# Mutating a nanobody against an archaeal DUF5678 protein

Target, a DUF5678 domain-containing protein from Nitrososphaeria: MNPQMFMDFELDKLRELKDNYKWLYSNYEVFKRNYKNQFIAIKDEVHLDNDIDLERLLQRLKQNNFNGPIAIEYIYG

Starting nanobody: EVQLVESGGGLVQAGGSLRLSCAASGFTGIINRMTWYRQAPGKEREWVAAITRLGGTNYADSVKGRFTISRDNSKNTVYLQMNSLKPEDTAVYYCNVKVIRRGYPGEEYWGQGTQVTVSS

Folding the sequences together gives this model.
């Protein structure tokens, strides 16, 4: 793999993560109203899952084969 | 039009069991979170239990160990198994679902409620 292809792959991952957080914050009021004091997981403009416990959330994401950059955010009440 | 059909309520003796169901239809997208609430006469509506899209469950302290929430995604139905019922569980139980799709963070829908009465 040449260095340019490797760099392009890593930049795509960072862009995807940034876009996932952007969409999360664009809809923060909806998430605040519905998921106060919980962690939420977002990818590709989809709310994947949520939990009050981060480890349980991460475990379910892994068990369901969600991969790639996932935005995870704690929603303050 | 989204429709939620609740069933399984009724009159039961203290210590008994009931199983509530709520079937959702008429939506576009994915059913995300499914939640049960209840409201007793003269009281504010309270959250009882929730199940997330991927099956995470959470319960109000007053029902932990006695109630179990579950879902059947093939039927778009949420269940609440209520065991060891007490007179204080008497309430109208409401189903609430959140429907999502890509690009849309979701919209909530409410059922009409089903009466649960626990006699002492």
């Amino acid at each position: 793999m040449n260095p340019q292809m490797f760099m392009d792959f890593e930049l795509d991952k960072l862009r995807e993560l940034k876009d996932n957080y952007k969409w999360l914050y664009s809809n923060y009021e909806v998430f605040k109203r519905n998921y106060k004091n919980q962690f939420i997981a977002i990818k590709d403009e989809v709310h994947l899952d949520n939990d009050i416990d981060l480890e349980r959330l991460l475990q379910r994401l892994k068990q369901n084969n969600f991969n790639g950059p996932i935005a995870i955010e704690y929603i303050y009440g | 039009e989204v429709q939620l059909v609740e069933s399984g309520g009724g009159l039961v003796q203290a210590g008994g069991s009931l199983r509530l169901s709520c079937a959702a239809s008429g939506f576009t997208g994915i059913i995300n979170r499914m939640t049960w609430y209840r409201q007793a006469p003269g009281k504010e509506r309270e959250w009882v239990a929730a199940i997330t899209r991927l099956g995470g469950t959470n319960y109000a302290d007053s029902v932990k160990g006695r109630f179990t929430i579950s879902r059947d995604n093939s039927k778009n139905t949420v269940y609440l198994q209520m065991n060891s019922l007490k007179p204080e569980d008497t309430a109208v139980y409401y189903c609430n679902v959140k429907v999502i799709r890509r690009g849309y963070p979701g919209e909530e829908y409410w059922g009409q409620g089903t009466q649960v009465t626990v006699s002492s």

The site on the target spans a strand from V46 to N50, the adjoining loop residues D44 and E45, and two largely helical patches: W23 to Y35, and R56 to F66. Nanobody numbering is sequential, with no antibody scheme applied.

Every structure and outcome here is a computational prediction, untested by experiment. Each variant is built on and compared with the incumbent, the best design so far. Mutations are always in the binder.

## The target's strand and its surroundings

Problem 1. In CDR3, I100 packs against target H47, and R101 grazes target E45. Classify the I100M/R101H variant as predicted to be affinity-enhancing, affinity-reducing or neutral.

Solution. Strongly affinity-reducing in the prediction, with no reliable docking. Flexible methionine may fit H47 less well than branched isoleucine, or arginine's charge may be missed near E45.

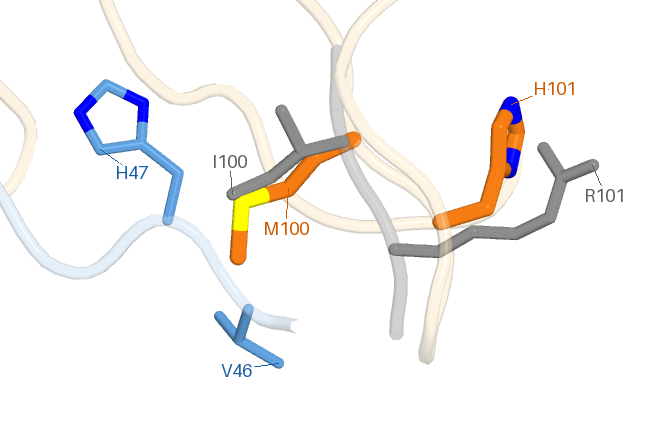
I100M and R101H, overlaid on the earlier pose near target V46 and H47, with old side chains gray, new ones orange and target residues blue. These views use one predicted model apiece and draw its polar contacts as dashes; the text counts only contacts that most of the models share.

Problem 2. R53 in CDR2 hydrogen-bonds to the backbone of target H47. Would you expect R53P to loosen the binder's hold?

Solution. Yes, the predicted hold loosens greatly, and the placement becomes uncertain. Proline cannot donate a hydrogen bond and restricts the backbone, changes that this incumbent apparently cannot absorb.

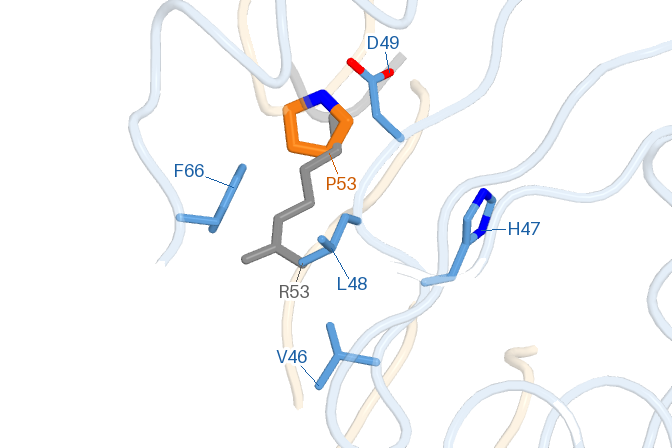
R53P beside target V46, H47, L48, D49 and F66.

Problem 3. N32 in CDR1 brushes target Y35 and H47. In CDR2, L54 nestles among target D49, R60, L61, N64 and F66, while G56 skims target R60. Tell me if N32V/L54S/G56L compromises predicted binding.

Solution. Yes, severely, and no convincing complex forms in the model. Small, polar serine would give up much of leucine's nonpolar contact, although any of the three mutations could contribute.

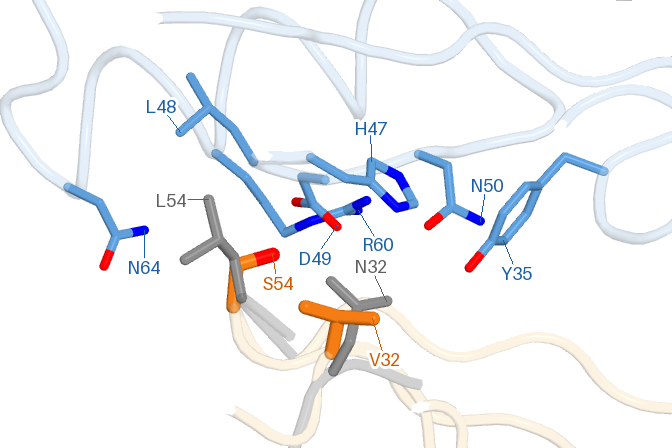
L54S and N32V, overlaid on the earlier pose near target Y35, H47, D49 and R60.

Problem 4. N32 lightly meets target Y35 and H47, and E108 in CDR3 just reaches target N34. Classify the predicted effect of N32Y/E108S on affinity.

Solution. Sharply affinity-reducing in the model, with no dependable pose. A tyrosine ring may crowd Y35 and H47, but its effect is not separated from that of removing the charge at 108.

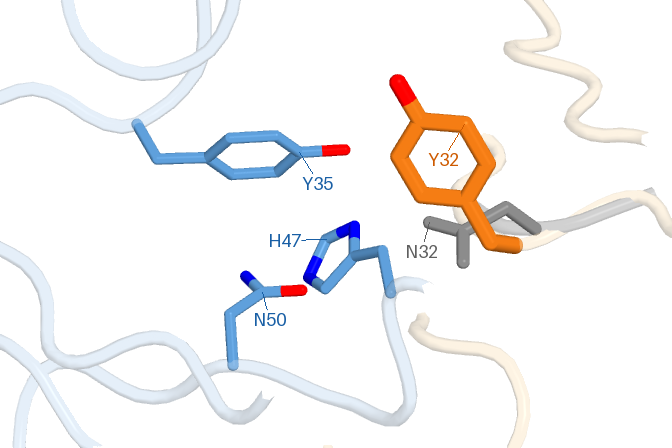
N32Y, overlaid on the earlier pose near target Y35, H47 and N50.

Problem 5. N58 in CDR2 makes only glancing contact with target I52. Would you expect N58R to loosen the hold?

Solution. Yes, the computed hold is far looser, and docking is unreliable. So faint a contact does not explain this, though a long cation might sit poorly near target R56.

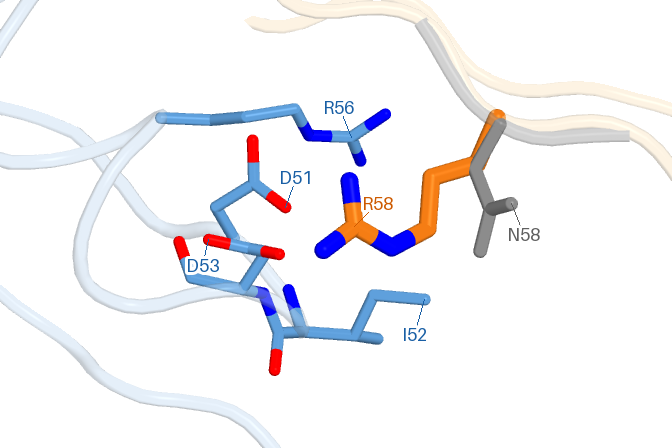
N58R, overlaid on the earlier pose near target D51, I52, D53 and R56.

## From the N34 helix across the site

Problem 6. K98 in CDR3 grazes target V30, N34 and Y35. Tell me if K98R compromises predicted binding.

Solution. It doesn't; it strengthens predicted binding, and K98R joins the incumbent. R98 hydrogen-bonds to and packs against both target N34 and Y35, and binder R33 gains packing on that tyrosine. Arginine keeps lysine's charge, but its flat guanidinium offers more donors and a broader surface, which probably turns loose contacts into close ones.

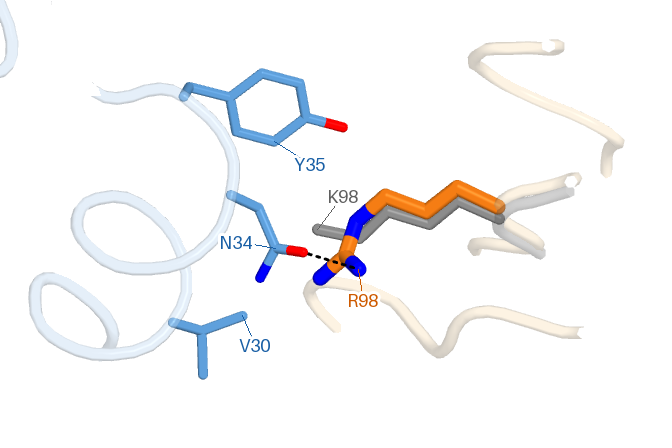
K98R beside target V30, N34 and Y35.

Problem 7. G103 in CDR3 shares a main-chain hydrogen bond with target E45. Classify G103A by its predicted effect on affinity.

Solution. Strongly affinity-reducing in the prediction, without a trustworthy pose. Alanine could in principle make the same bond, so the likelier trouble is a methyl group with no room, or a loop shape that needs glycine's freedom.

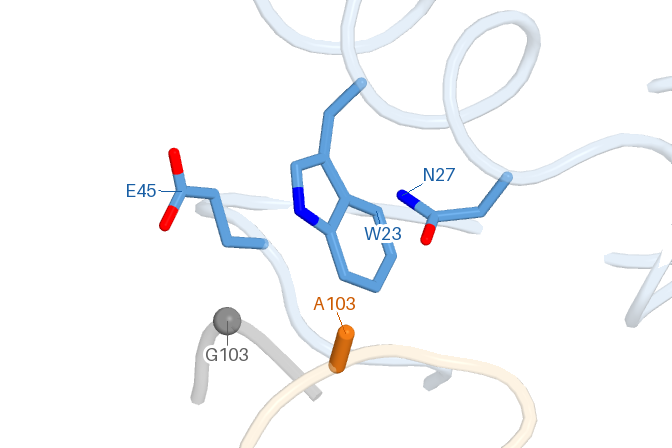
G103A, overlaid on the earlier pose near target W23, N27 and E45.

Problem 8. L54 now rests against target D49, R60, N64 and F66, and N58 brushes target I52 and R56. Would you expect L54F/N58Y to loosen the hold?

Solution. Yes, the modelled hold is much looser, with no well-defined placement. Phenylalanine is nonpolar like leucine, but its rigid ring may not fit the same hollow. The tyrosine could also be responsible.

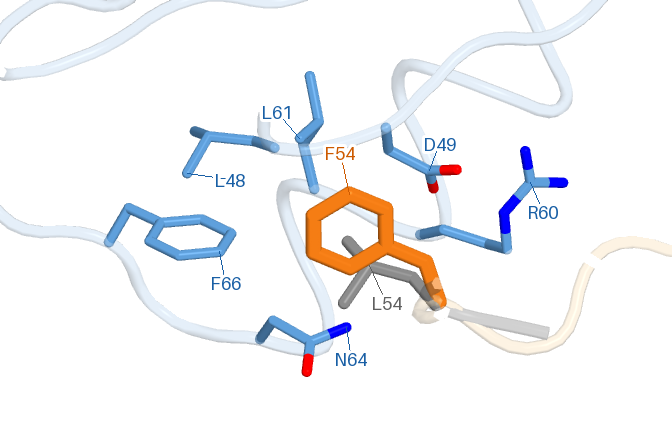
L54F, overlaid on the earlier pose near target D49, R60, L61, N64 and F66.

Problem 9. T52 in CDR2 hydrogen-bonds to target D49 and leans on target N50, while I100 packs against target H47. Tell me if T52D/I100H compromises predicted binding.

Solution. Yes, heavily, and the model finds no secure pose. Aspartate would replace a hydroxyl with a negative charge beside D49, and histidine would make a nonpolar contact more polar. Either could account for the loss.

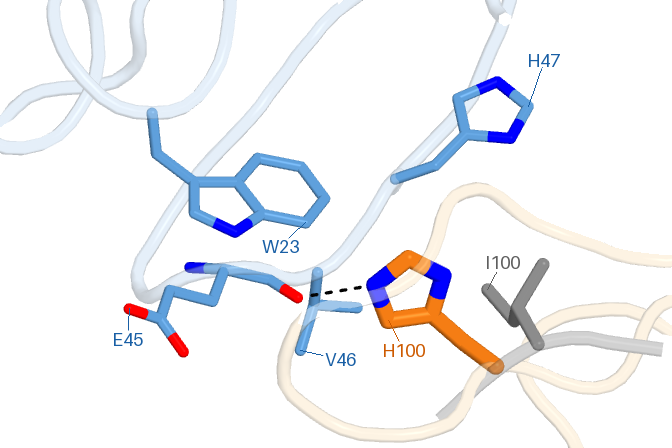
I100H beside target W23, E45, V46 and H47.

Problem 10. G56 skims target R60, R98 bonds to and packs against target N34 and Y35, and P105 in CDR3 sits against target W23, N27, V30 and F31. Classify the predicted effect of G56S/R98K/P105F on affinity.

Solution. Greatly affinity-reducing in the model, with uncertain docking. Restoring lysine presumably surrenders the earlier gain, but lysine docked well in the starting design. That points to the other mutations as well, perhaps an oversized phenylalanine where compact proline fits.

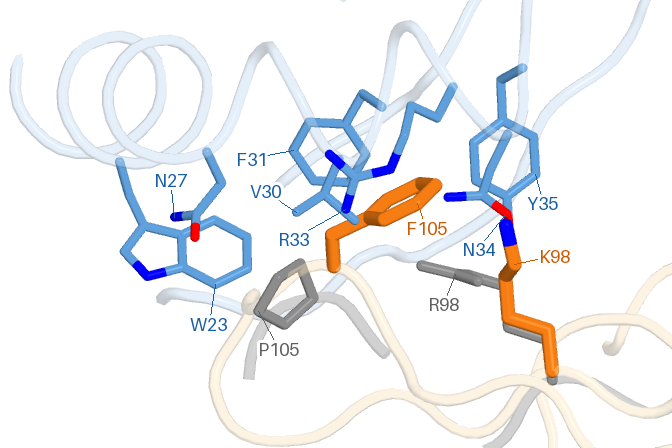
P105F and R98K, overlaid on the earlier pose near target W23, V30, F31, N34 and Y35.

## The region around target D49 and R60

Problem 11. In the incumbent, N32 hydrogen-bonds to target H47, and T52 bonds to target D49 while touching target N50. Would you expect N32Y/T52L to loosen the hold?

Solution. Yes, the predicted hold loosens drastically, leaving no credible pose. Both mutations put larger side chains in place of small hydrogen-bonding ones, so crowding and lost bonds are both plausible.

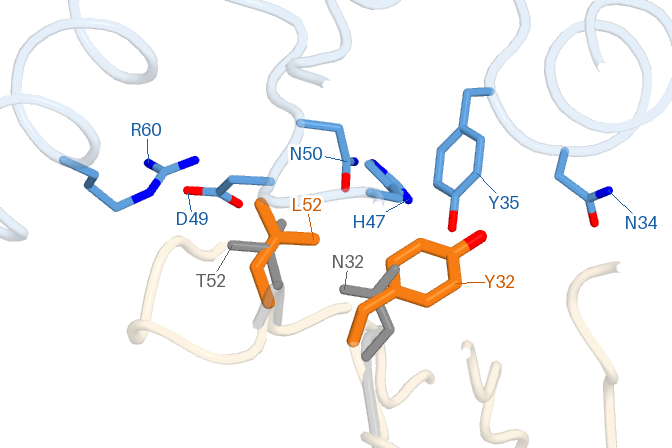
N32Y and T52L, overlaid on the earlier pose near target Y35, H47, D49 and N50.

Problem 12. R33 in CDR1 bonds to the backbone of target N34 and packs on target Y35. G56 grazes target R60, and Y104 in CDR3 brushes target W23 and E45. Tell me if R33Q/G56N/Y104F compromises predicted binding.

Solution. Yes, predicted binding is compromised. N56 gains a hydrogen bond to the backbone of target N50 and packs against target D51 and R60, while F104 keeps the same faint contacts. However, Q33 only skims target Y35 and N50, R53 loses its bond to target H47, and L54 stops packing on target R60. These losses appear to outweigh the new contacts, though no single mutation can be blamed.

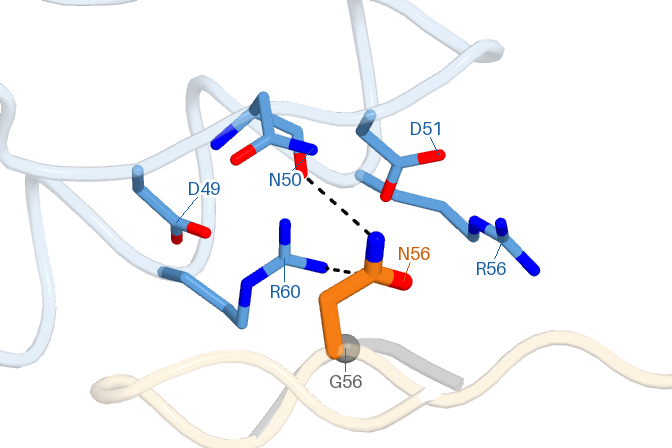
G56N beside target D49, N50, D51, R56 and R60.

Problem 13. L54 lies against target D49, R60, N64 and F66. Classify L54Y by its predicted effect on affinity.

Solution. Strongly affinity-reducing in the prediction, with no reliable placement. This mutation stands alone, and it suggests that the hollow has too little room for a ring and its hydroxyl.

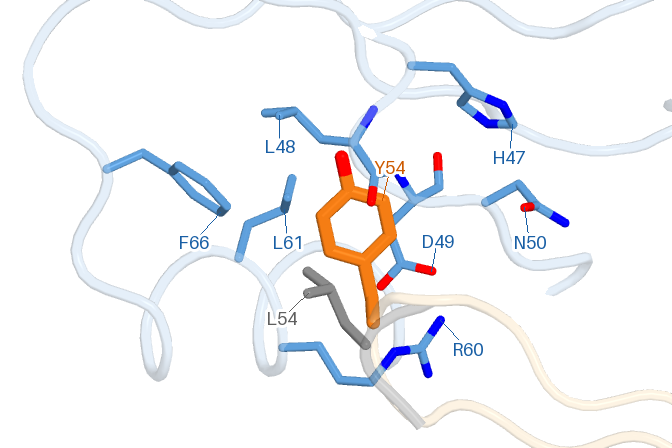
L54Y, overlaid on the earlier pose near target D49, R60, L61 and F66.

Problem 14. L54 still meets those four target residues. Would you expect L54V to loosen the hold?

Solution. Yes, the computed hold is far looser, and the pose is again in doubt. Valine is shorter and branches nearer the backbone, so it probably underfills the space. Shape seems to matter here as well as hydrophobicity.

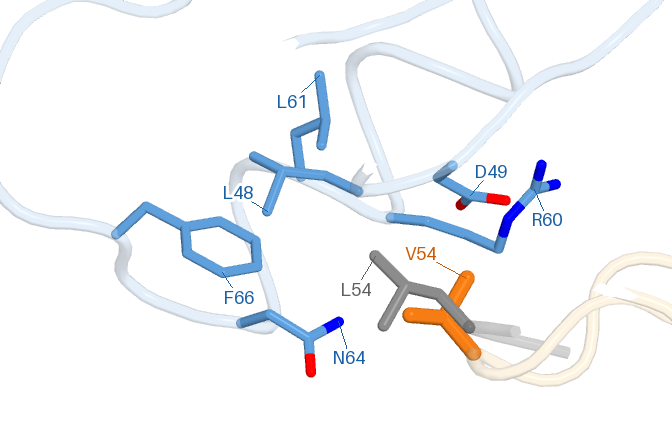
L54V, overlaid on the earlier pose near target D49, R60, L61, N64 and F66.

## The loops around target V46 and H47

Problem 15. I30 in CDR1 has no steady contact with the target, N32 hydrogen-bonds to target H47, and E108 grazes target N34. Tell me if I30W/N32D/E108D compromises predicted binding.

Solution. It doesn't; predicted binding strengthens, and all three mutations enter the incumbent. W30 packs against target V46, D32 bonds to both target Y35 and H47, and D108 still only grazes target N34. R33 adds a bond to target N34, while L54 bonds through its backbone to target D49 and regains packing on target L61. R33 and R98 both lose their packing on target Y35.

Tryptophan's reach and aspartate's ability to accept hydrogen bonds without added bulk are plausible contributors, but neither is tested alone.

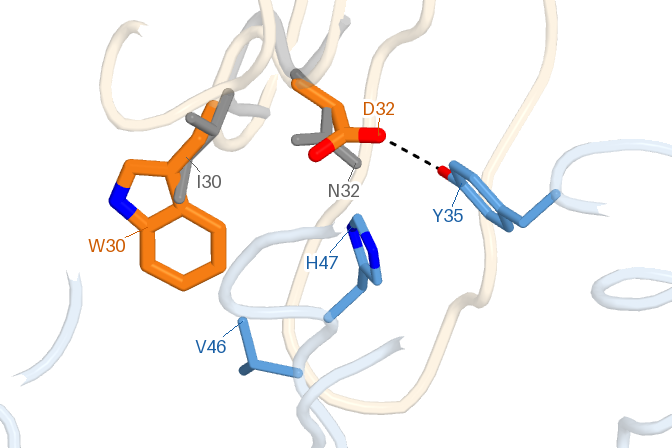
N32D and I30W beside target Y35, V46 and H47.

Problem 16. R102 in CDR3 bonds to the backbone of target D44 and lies along target E45 and V46. Classify the predicted effect of R102Y on affinity.

Solution. Strongly affinity-reducing in the model. Y102 only brushes those three residues, and L54 loses its packing on target L61. Arginine's long chain and positive tip probably suit this acidic loop in a way that a stiff, neutral ring cannot.

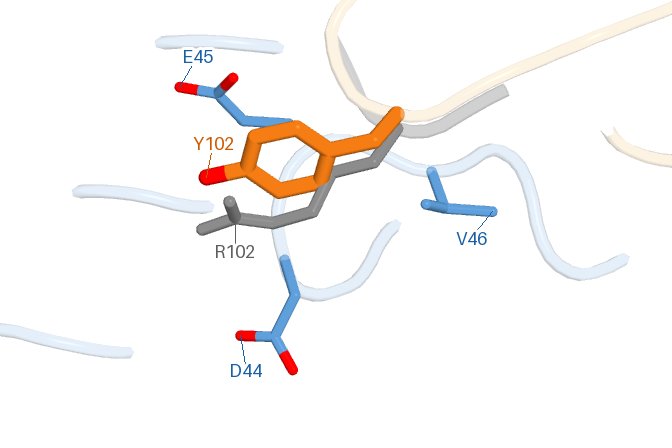
R102Y beside target D44, E45 and V46.

Problem 17. D32 bonds to target Y35 and H47. L54 bonds through its backbone to target D49 and packs against target D49, R60, L61, N64 and F66. N58 skims target I52 and R56. Would you expect D32E/L54Y/N58K to loosen the hold?

Solution. Yes, the predicted hold is far looser, with no convincing complex. L54Y was damaging alone in an earlier incumbent and may suffice here, so this says little about glutamate or lysine.

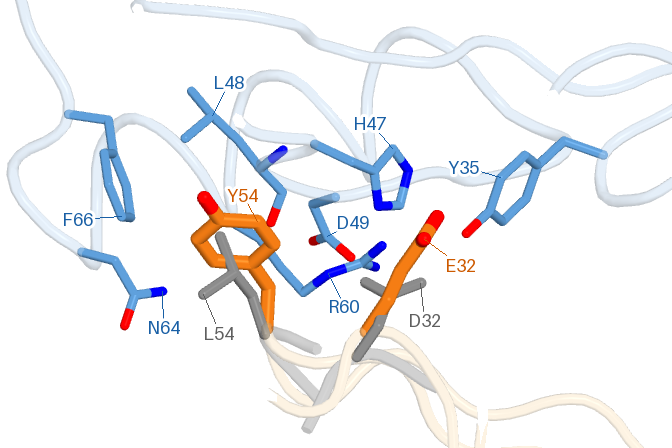
L54Y and D32E, overlaid on the earlier pose near target Y35, H47, D49, R60 and F66.

Problem 18. D32 bridges target Y35 and H47 with hydrogen bonds. Tell me if D32Y compromises predicted binding.

Solution. Yes, severely, and the modelled docking is unreliable. Tyrosine probably cannot reproduce that short polar bridge. The result fits both earlier variants with tyrosine here, and this time there is no companion mutation to blame.

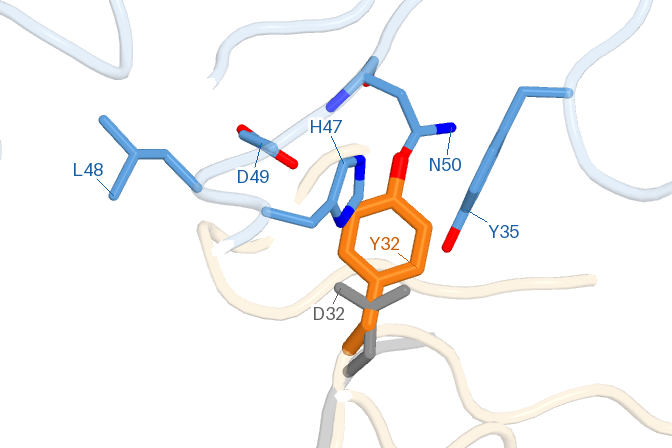
D32Y, overlaid on the earlier pose near target Y35, H47 and D49.

Problem 19. R53 bonds to the backbone of target H47, and Y104 lightly touches target W23 and E45. Classify the predicted effect of R53P/Y104D on affinity.

Solution. Affinity-enhancing in the prediction, so both mutations are kept. P53 packs along target H47, L48 and D49, while D104 stays in faint contact with target W23 and E45. Two more hydrogen bonds go: that from the L54 backbone to target D49, and that from R98 to target Y35.

R53P alone was very damaging in the starting design. The mutations gathered since, or Y104D itself, may let proline's ring settle against the strand, but the contacts do not reveal which.

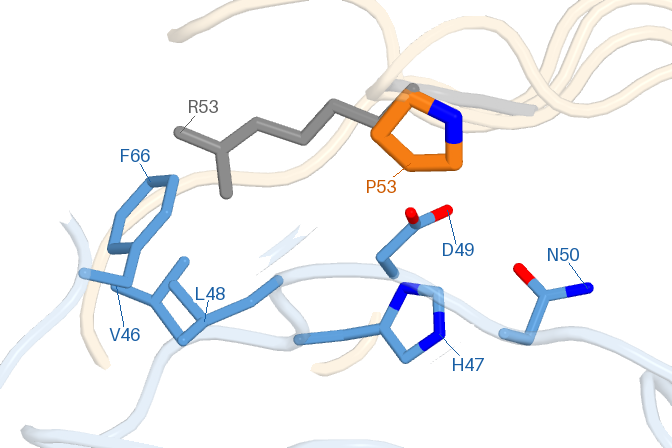
R53P beside target V46, H47, L48, D49, N50 and F66.

## What this target wants from a binder

The best design overall carries I30W, N32D, R53P, K98R, Y104D and E108D. It is predicted to bind far better than the start, with a confidently modelled interface.

Final nanobody: EVQLVESGGGLVQAGGSLRLSCAASGFTGWIDRMTWYRQAPGKEREWVAAITPLGGTNYADSVKGRFTISRDNSKNTVYLQMNSLKPEDTAVYYCNVRVIRRGDPGEDYWGQGTQVTVSS

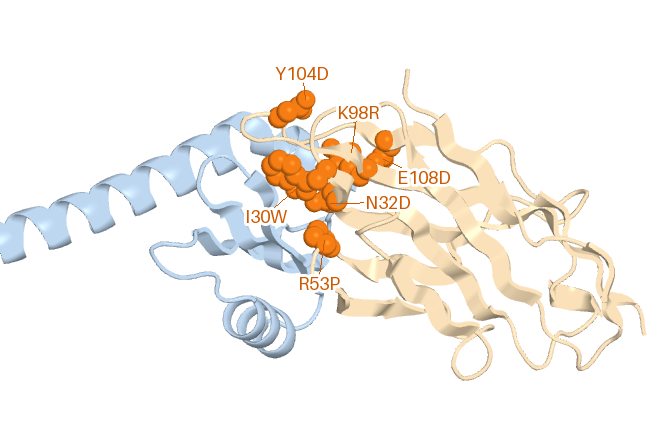
The whole final complex, with the target pale blue, the binder pale orange and side chains that differ from the start as orange spheres.

In CDR1, the predictions favor a short hydrogen-bond acceptor, D32, between target Y35 and H47. They also favor W30 against target V46 and R33 bonding to target N34, though none of these three preferences is isolated against the starting residue or tested broadly.

In CDR2, they favor a small hydroxyl at T52, which finally bonds to target D49 and R60, and leucine at 54 in the hollow beside target L61 and F66. Proline at 53 suits the strand only in the right company.

In CDR3, they favor arginine at 98 against target N34, arginine at 102 along the acidic loop, and glycine at 103 for backbone pairing with target E45. Compact P105 covers the helix from target W23 to F31, though it is never mutated alone.

The predictions argue against tyrosine at 32 or 102, a larger or smaller replacement for L54, arginine at 58, and even a methyl group at 103.